Scientist: A proline flanked by arginine-rich loop sequence marks this site on the signal recognition particle 19 kDa protein from Methanomicrobiales. The binder is a nanobody, numbered sequentially along its chain.

Target: MGTERILYPCYFNGTLTRAEGRRIPKSLALKSPKIQDIERTARRIGISDVVIEPNSHPAHWSHREGRLRISWDGSKESLIRKITKNLPEKQ

Starting design: QVQLQESGGGLVQAGGSLRLSCVASGRISEDTVNVWFRQAPGKERKFVAAIFFGITRYAESVKGRFTISRDNAKNTVHLQMNSLKPEDTAVYYCHSEDVLTEEQYWGKGTQVTVSS

A model of the two together, with the target as the first chain:
Amino acid sequence: MGTERILYPCYFNGTLTRAEGRRIPKSLALKSPKIQDIERTARRIGISDVVIEPNSHPAHWSHREGRLRISWDGSKESLIRKITKNLPEKQ
Amino acid sequence: QVQLQESGGGLVQAGGSLRLSCVASGRISEDTVNVWFRQAPGKERKFVAAIFFGITRYAESVKGRFTISRDNAKNTVHLQMNSLKPEDTAVYYCHSEDVLTEEQYWGKGTQVTVSS
């Protein structure tokens, strides 16, 4: 059984505070990303085992944001960094 | 708390190169995001490049021509600009975000002018 990591769109959302769930610097974040934005980035950088699930982050359950389930051998932090490096250009 | 000072701007012919430097009065570390922005006359300020920890990102218009780097020991961020085009003419601003406090700091900018 591989190590599965759960990612939420709020991790990458520059309109949120860290308390609200953002996990990357505002300067590197996207404005209100959707789960599909994060999925496309993960697939583009070669992460093949990516599944979208309807579940929402506990802090944002009413927003119906969805989540990704990803098989990843490294730390969750290393996964977040790799995705962050490859996010689309900030507006 | 942190002061940023850009240097290295100037006039250069198209196809030429310039190297911008940004010296910070405070410590640059793995907890610092450094960004170069640029602003042409009458236009909005636009993202050019960012460096954070082991991450670099570039605007599509500068990929392959510009390289951001930093020297934490000297509290300095650089932007190497090669194959310059008249469209790169702008004031270039150094920007810093402290990821722990979320404080943001701006330099005064340095003019880059690329003639044809």

How do they meet?

Colleague: All structures and outcomes here are computed, so any change in binding is a prediction rather than a measurement. The target's proline, Pro25, lies against the binder's Val33, Phe52, Glu97 and Val99. CDR2 also reaches the target's Leu28 and the helix bearing Arg81 and Lys85, while CDR3 meets its Arg18, Arg22 and Ser27.

Scientist: What happens with F52W in CDR2 and V99L in CDR3?

Colleague: The variant ranks far higher and becomes the incumbent. Phe52 touched the target's Pro25 and Leu28; tryptophan adds Ile24, Arg81 and Thr84. Leu99 gives up valine's backbone hydrogen bond to the target's Arg18 but lies against Arg18, Ile24 and Pro25. Larger hydrophobic side chains probably cover this patch better, though the pair shares the credit.

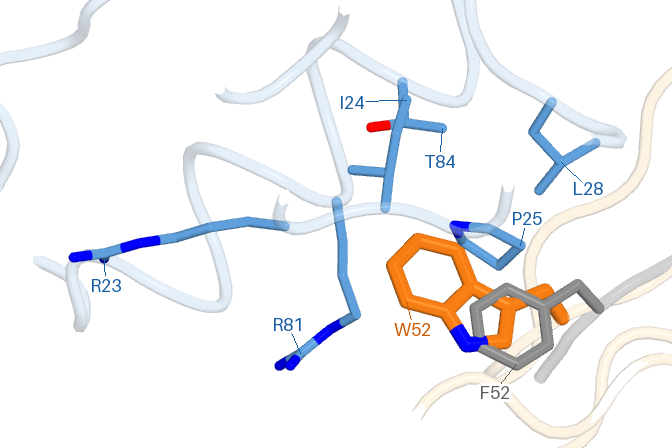
F52W, with the old side chain gray, the new one orange, and target residues including Ile24, Pro25 and Leu28 blue. These views use one predicted model apiece and draw its polar contacts as dashes; the text goes by what most predictions agree on, which may be fewer bonds.

Scientist: With both carried forward, what about F53L and T56Q in CDR2?

Colleague: Predicted binding is about the same, so the incumbent stays. Leucine rests against the target's Arg81 as phenylalanine did, and glutamine, like threonine, only grazes its Lys85. Neither finds a new partner.

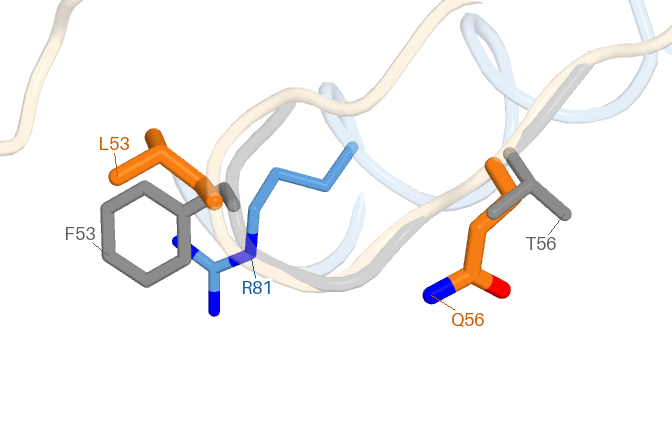
F53L and T56Q beside the target's Arg81.

Scientist: And I55A in CDR2 with E102D in CDR3?

Colleague: That ranks far lower, with no reliable placement on the target. Ile55 lay against the target's Thr84 and Lys85, while Glu102 touched its Arg18 and formed a salt bridge with Arg22. Both substitutions shorten a contacting side chain, so either could be responsible.

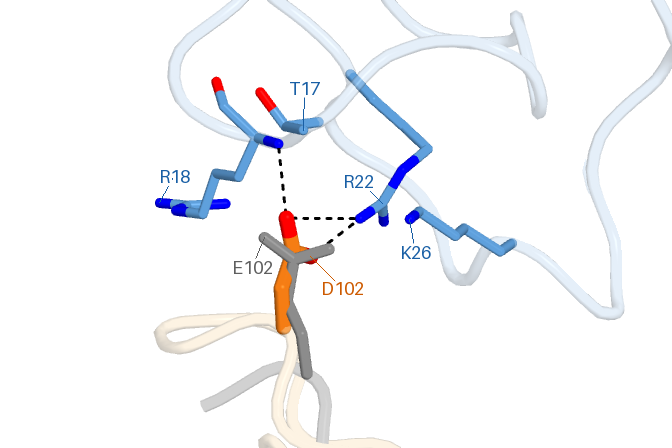
E102D with the target's Arg18 and Arg22.

Scientist: How does R57P in CDR2 fare with E97W in CDR3?

Colleague: Predicted binding is much weaker, and the complex is uncertain. Arg57 hydrogen-bonded to the target backbone at Leu28 and Pro88, which proline cannot do, and proline also constrains the binder's own backbone. Glu97 hydrogen-bonded to the target's Lys26 and Ser27, where tryptophan may be too bulky. The effects cannot be separated.

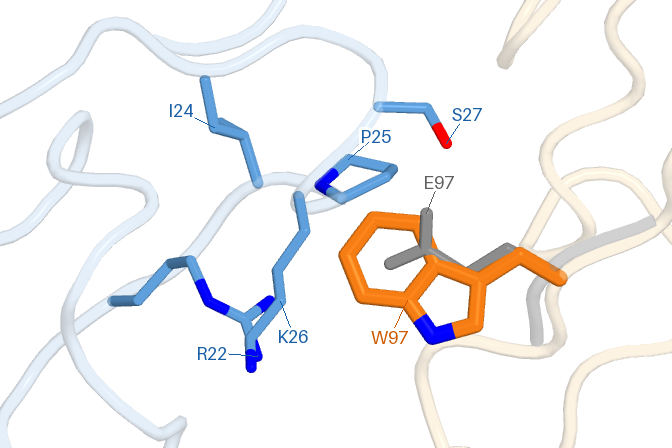
E97W laid onto the earlier design's pose, near the target's Pro25, Lys26 and Ser27.

Scientist: What about F53M with E102N?

Colleague: This variant ranks far lower. Methionine still meets the target's Arg81. Asparagine trades glutamate's salt bridge with the target's Arg22 for a hydrogen bond and loses the Arg18 contact. Those modest changes do not readily explain so large a drop.

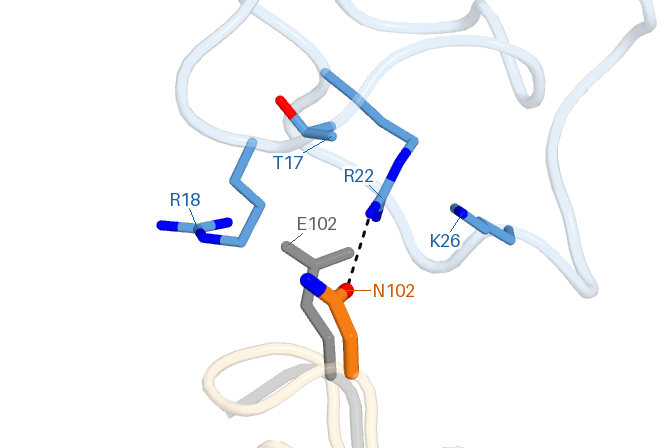
E102N near the target's Arg18 and Arg22.

Scientist: What does L99T do on its own?

Colleague: It ranks lower. Threonine keeps the target's Pro25 and makes a backbone hydrogen bond to its Arg18, but loses leucine's packing against Arg18 and Ile24. Nonpolar reach seems to be worth more here than that bond.

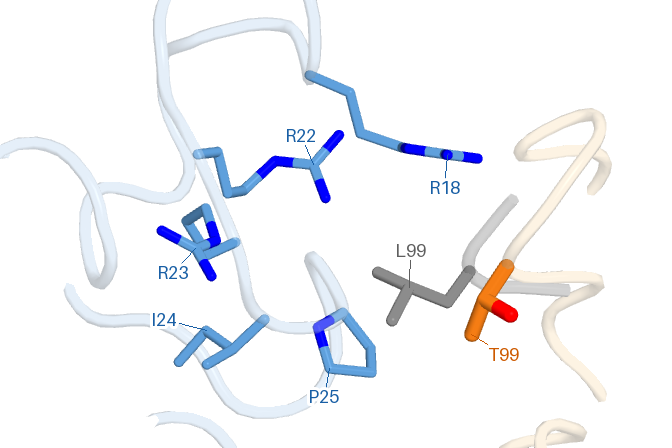
L99T with the target's Arg18, Ile24 and Pro25.

Scientist: And F53L alone?

Colleague: Predicted binding is weaker. Leucine now only brushes the target's Arg81, and the binder's Trp52 and Ile55 both lose the target's Thr84. A flat ring may suit arginine's long side chain better, although leucine kept that contact at no evident cost when paired with T56Q.

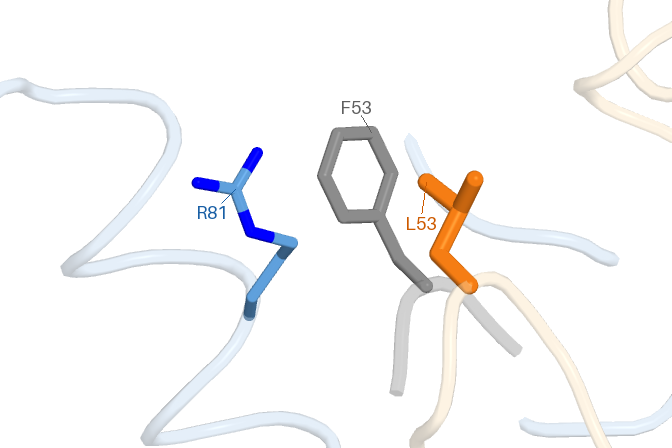
F53L beside the target's Arg81.

Scientist: What comes of E102G?

Colleague: The ranking is essentially unchanged, and the incumbent stays. Glycine gives up the contact with the target's Arg18 and the salt bridge to Arg22, while the binder's Ile55 and Arg57 settle against the target's Leu28. The salt bridge therefore looks dispensable, and its loss alone is unlikely to explain the earlier drops.

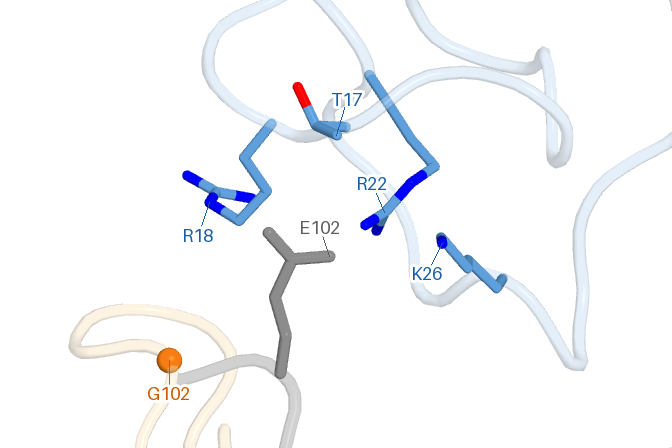
E102G near the target's Arg18 and Arg22.

Scientist: How about L99A and L100D, both in CDR3?

Colleague: Predicted binding is far weaker, with no dependable docking. Leu99 covered the target's Arg18, Ile24 and Pro25, whereas Leu100 hardly reached Arg18. Losing the Leu99 packing would fit the threonine result, but the new aspartate may contribute too.

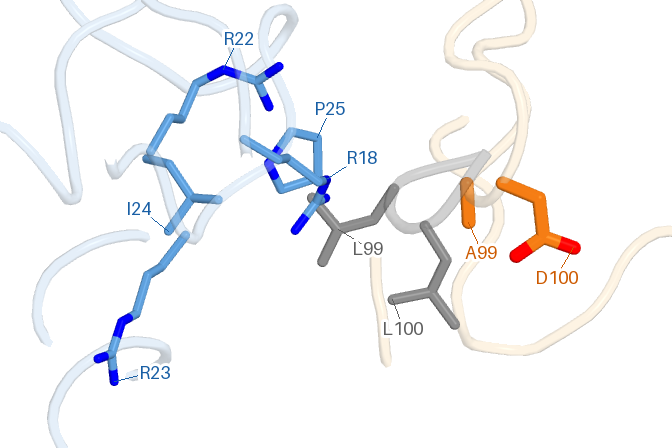
L99A and L100D with the target's Arg18, Ile24 and Pro25.

Scientist: And I55V with T56S?

Colleague: The pair ranks lower. Valine keeps the target's Lys85 but exchanges Thr84 for Arg81, and serine remains as marginal to Lys85 as threonine was. Isoleucine's extra carbon may fit the helix better, though this variant does not isolate it.

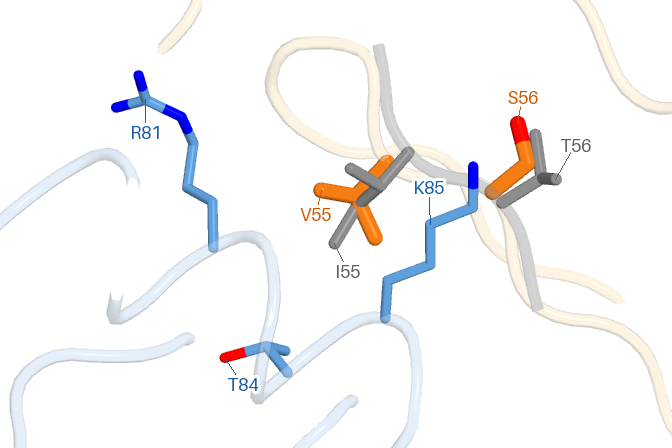
I55V and T56S near the target's Arg81, Thr84 and Lys85.

Scientist: What happens with W52H and R57N?

Colleague: They rank far lower, and the binder's position becomes unclear. Trp52 spanned the target from Ile24, Pro25 and Leu28 across to Arg81 and Thr84; histidine is smaller and more polar. Asparagine probably lacks the length for Arg57's hydrogen bonds to the target backbone. Either loss could matter.

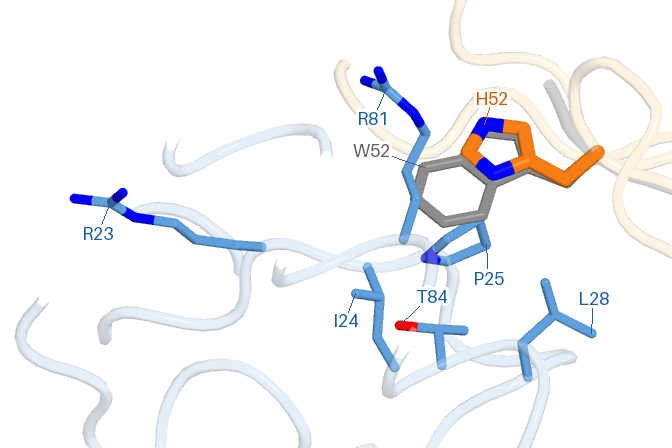
W52H laid onto the earlier design's pose, among the target's Ile24, Pro25, Leu28 and Arg81.

Scientist: Suppose F53L comes with L100W?

Colleague: Predicted binding is weaker. Leu53 retains the target's Arg81, and tryptophan lies against its Arg18, which Leu100 only skimmed. F53L also ranked lower alone, so the added contact brings no evident rescue.

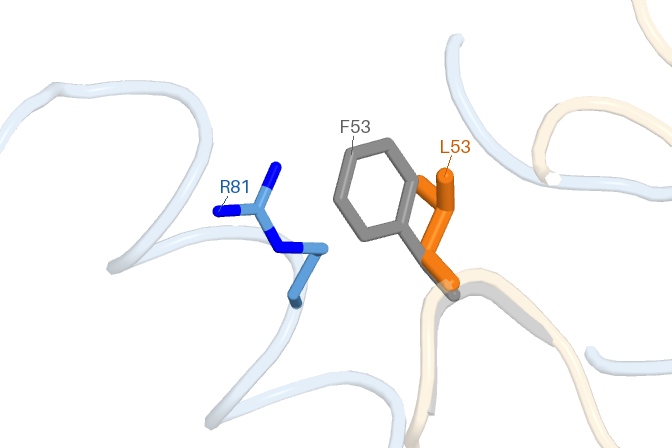
F53L with the target's Arg81.

Scientist: What about V35F, in CDR1?

Colleague: It ranks far lower. Valine scarcely met the target's Ser27, and phenylalanine presses against it. The binder's Lys63 gains a salt bridge to the target's Glu89, but its Val33 loses Leu28, Arg57 loses Lys85, and Glu60 loses a backbone hydrogen bond to Glu89. The ring may be crowding the interface out of position.

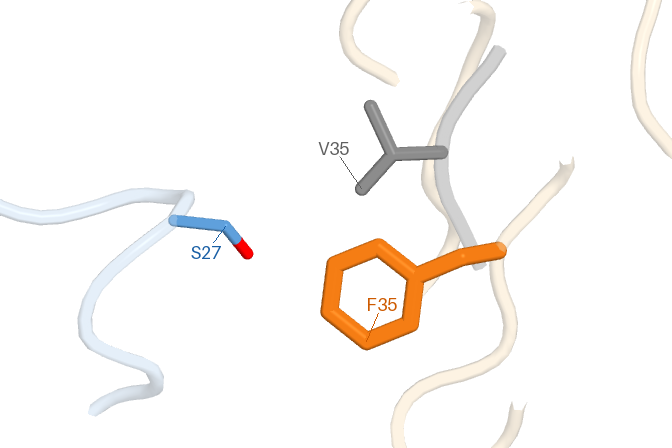
V35F beside the target's Ser27.

Scientist: And I55Q alone?

Colleague: Predicted binding is much weaker, and no trustworthy arrangement emerges. Isoleucine rested on the target's Thr84 and Lys85. Lysine is charged at its tip but has a hydrocarbon stem, which probably suits a branched nonpolar neighbor better than a flexible amide.

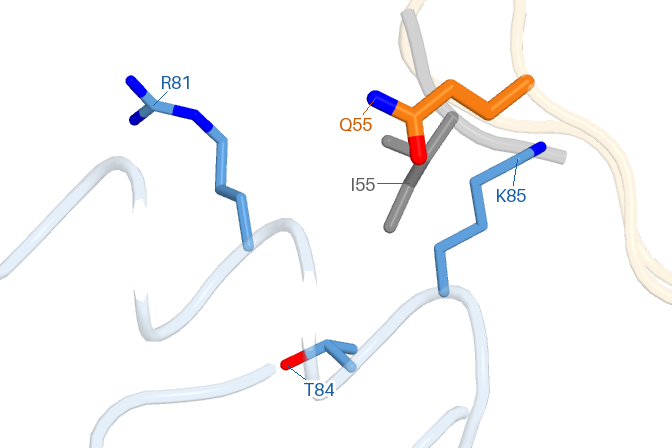
I55Q with the target's Arg81, Thr84 and Lys85.

Scientist: How does E97L fare?

Colleague: This variant ranks higher and becomes the incumbent. Glutamate touched the target's Pro25 and hydrogen-bonded to Lys26 and Ser27, yet leucine makes no lasting target contact. Elsewhere, the binder's Ile55 and Arg57 gain the target's Leu28, and Lys63 pairs with Glu89, while Trp52 loses Thr84. Similar gains accompanied V35F, so they cannot be the whole explanation. Perhaps stripping water from the glutamate cost more than its hydrogen bonds repaid.

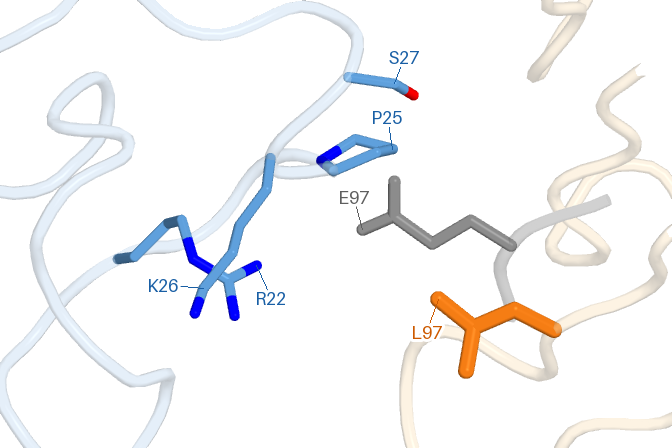
E97L near the target's Pro25, Lys26 and Ser27.

Scientist: With Leu97 carried forward, what does W52V do?

Colleague: It ranks far lower, leaving the binder without a convincing position. Tryptophan linked the target's Ile24, Pro25 and Leu28 with Arg81. Valine is hydrophobic too, but is presumably too small to span that surface.

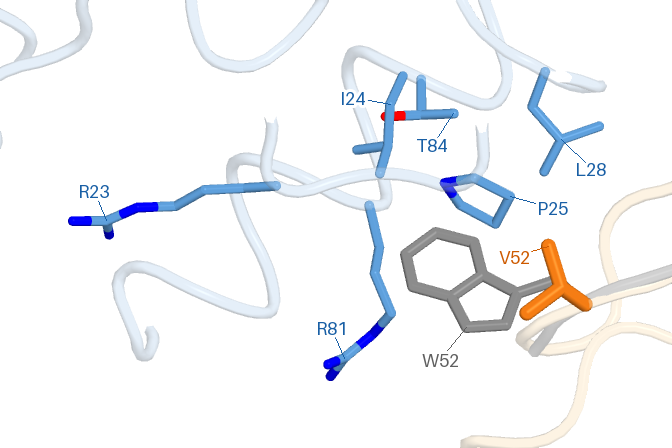
W52V laid onto the earlier design's pose, with the target's Ile24, Pro25, Leu28 and Arg81.

Scientist: What about A50L with R57K in CDR2?

Colleague: Predicted binding is weaker. Ala50 was only just within reach of the target's Ser27, and leucine now contacts its Leu28. In this incumbent, Arg57 hydrogen-bonds to the target's Ser27 backbone, touches Leu28 and forms a salt bridge with Glu89. Lysine keeps Ser27 and Leu28 but loses Glu89. That loss may be the cause, or the added bulk at 50.

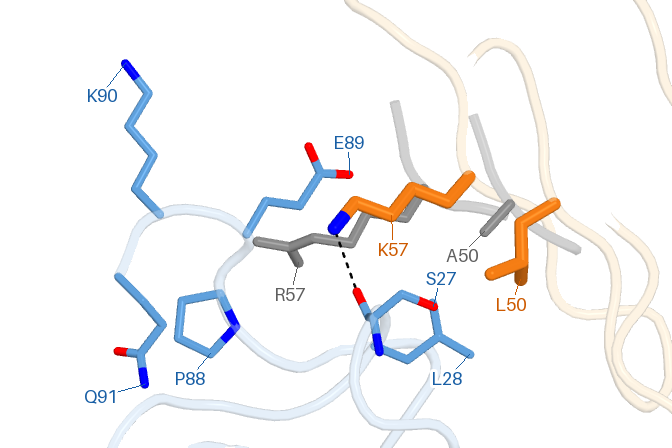
R57K and A50L near the target's Ser27, Leu28 and Glu89.

Scientist: And I55Q on this incumbent?

Colleague: Again the ranking is far lower, with the docking unresolved. Ile55 here touches the target's Leu28, Arg81, Thr84 and Lys85. The same result on both backgrounds supports a need for nonpolar packing at this position.

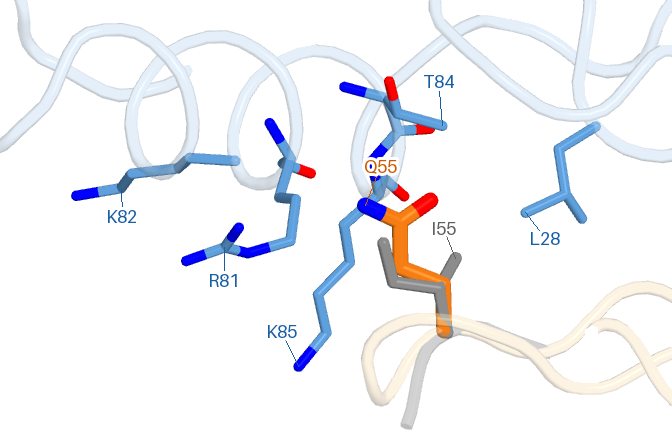
I55Q laid onto the earlier design's pose, near the target's Leu28, Arg81, Thr84 and Lys85.

Scientist: Which design comes out best overall?

Colleague: The one carrying F52W, E97L and V99L. Its predicted binding is much stronger than the starting design's, although the modelled interface is only moderately certain.

Final design: QVQLQESGGGLVQAGGSLRLSCVASGRISEDTVNVWFRQAPGKERKFVAAIWFGITRYAESVKGRFTISRDNAKNTVHLQMNSLKPEDTAVYYCHSLDLLTEEQYWGKGTQVTVSS

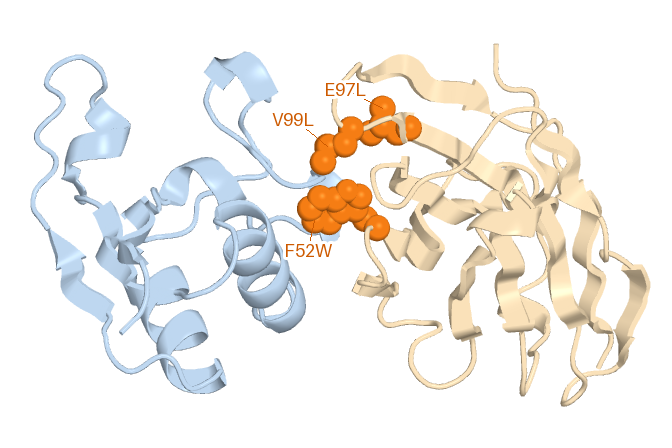
The whole final complex, with the target pale blue, the binder pale orange, and side chains that differ from the start as orange spheres.

Scientist: So what does this target want from a binder?

Colleague: The predictions favor nonpolar coverage of the target's Ile24, Pro25 and Leu28 and of the neighboring arginine and lysine stems. On the binder, that means a large aromatic at 52, leucine at 99 reaching Arg18 and Ile24, and isoleucine at 55 against the Thr84 and Lys85 helix. Phenylalanine is the safer choice at 53. Arginine at 57 looks worth keeping for its bonds to the target backbone and Glu89, though it was never changed alone.

Charge pairing is not automatically rewarded on this basic surface: the binder's Glu102 appears dispensable, and leucine is favored over glutamate at 97 despite the lost hydrogen bonds. The predictions argue against a bulky ring at 35 and against smaller or more polar side chains at 52, 55 and 99.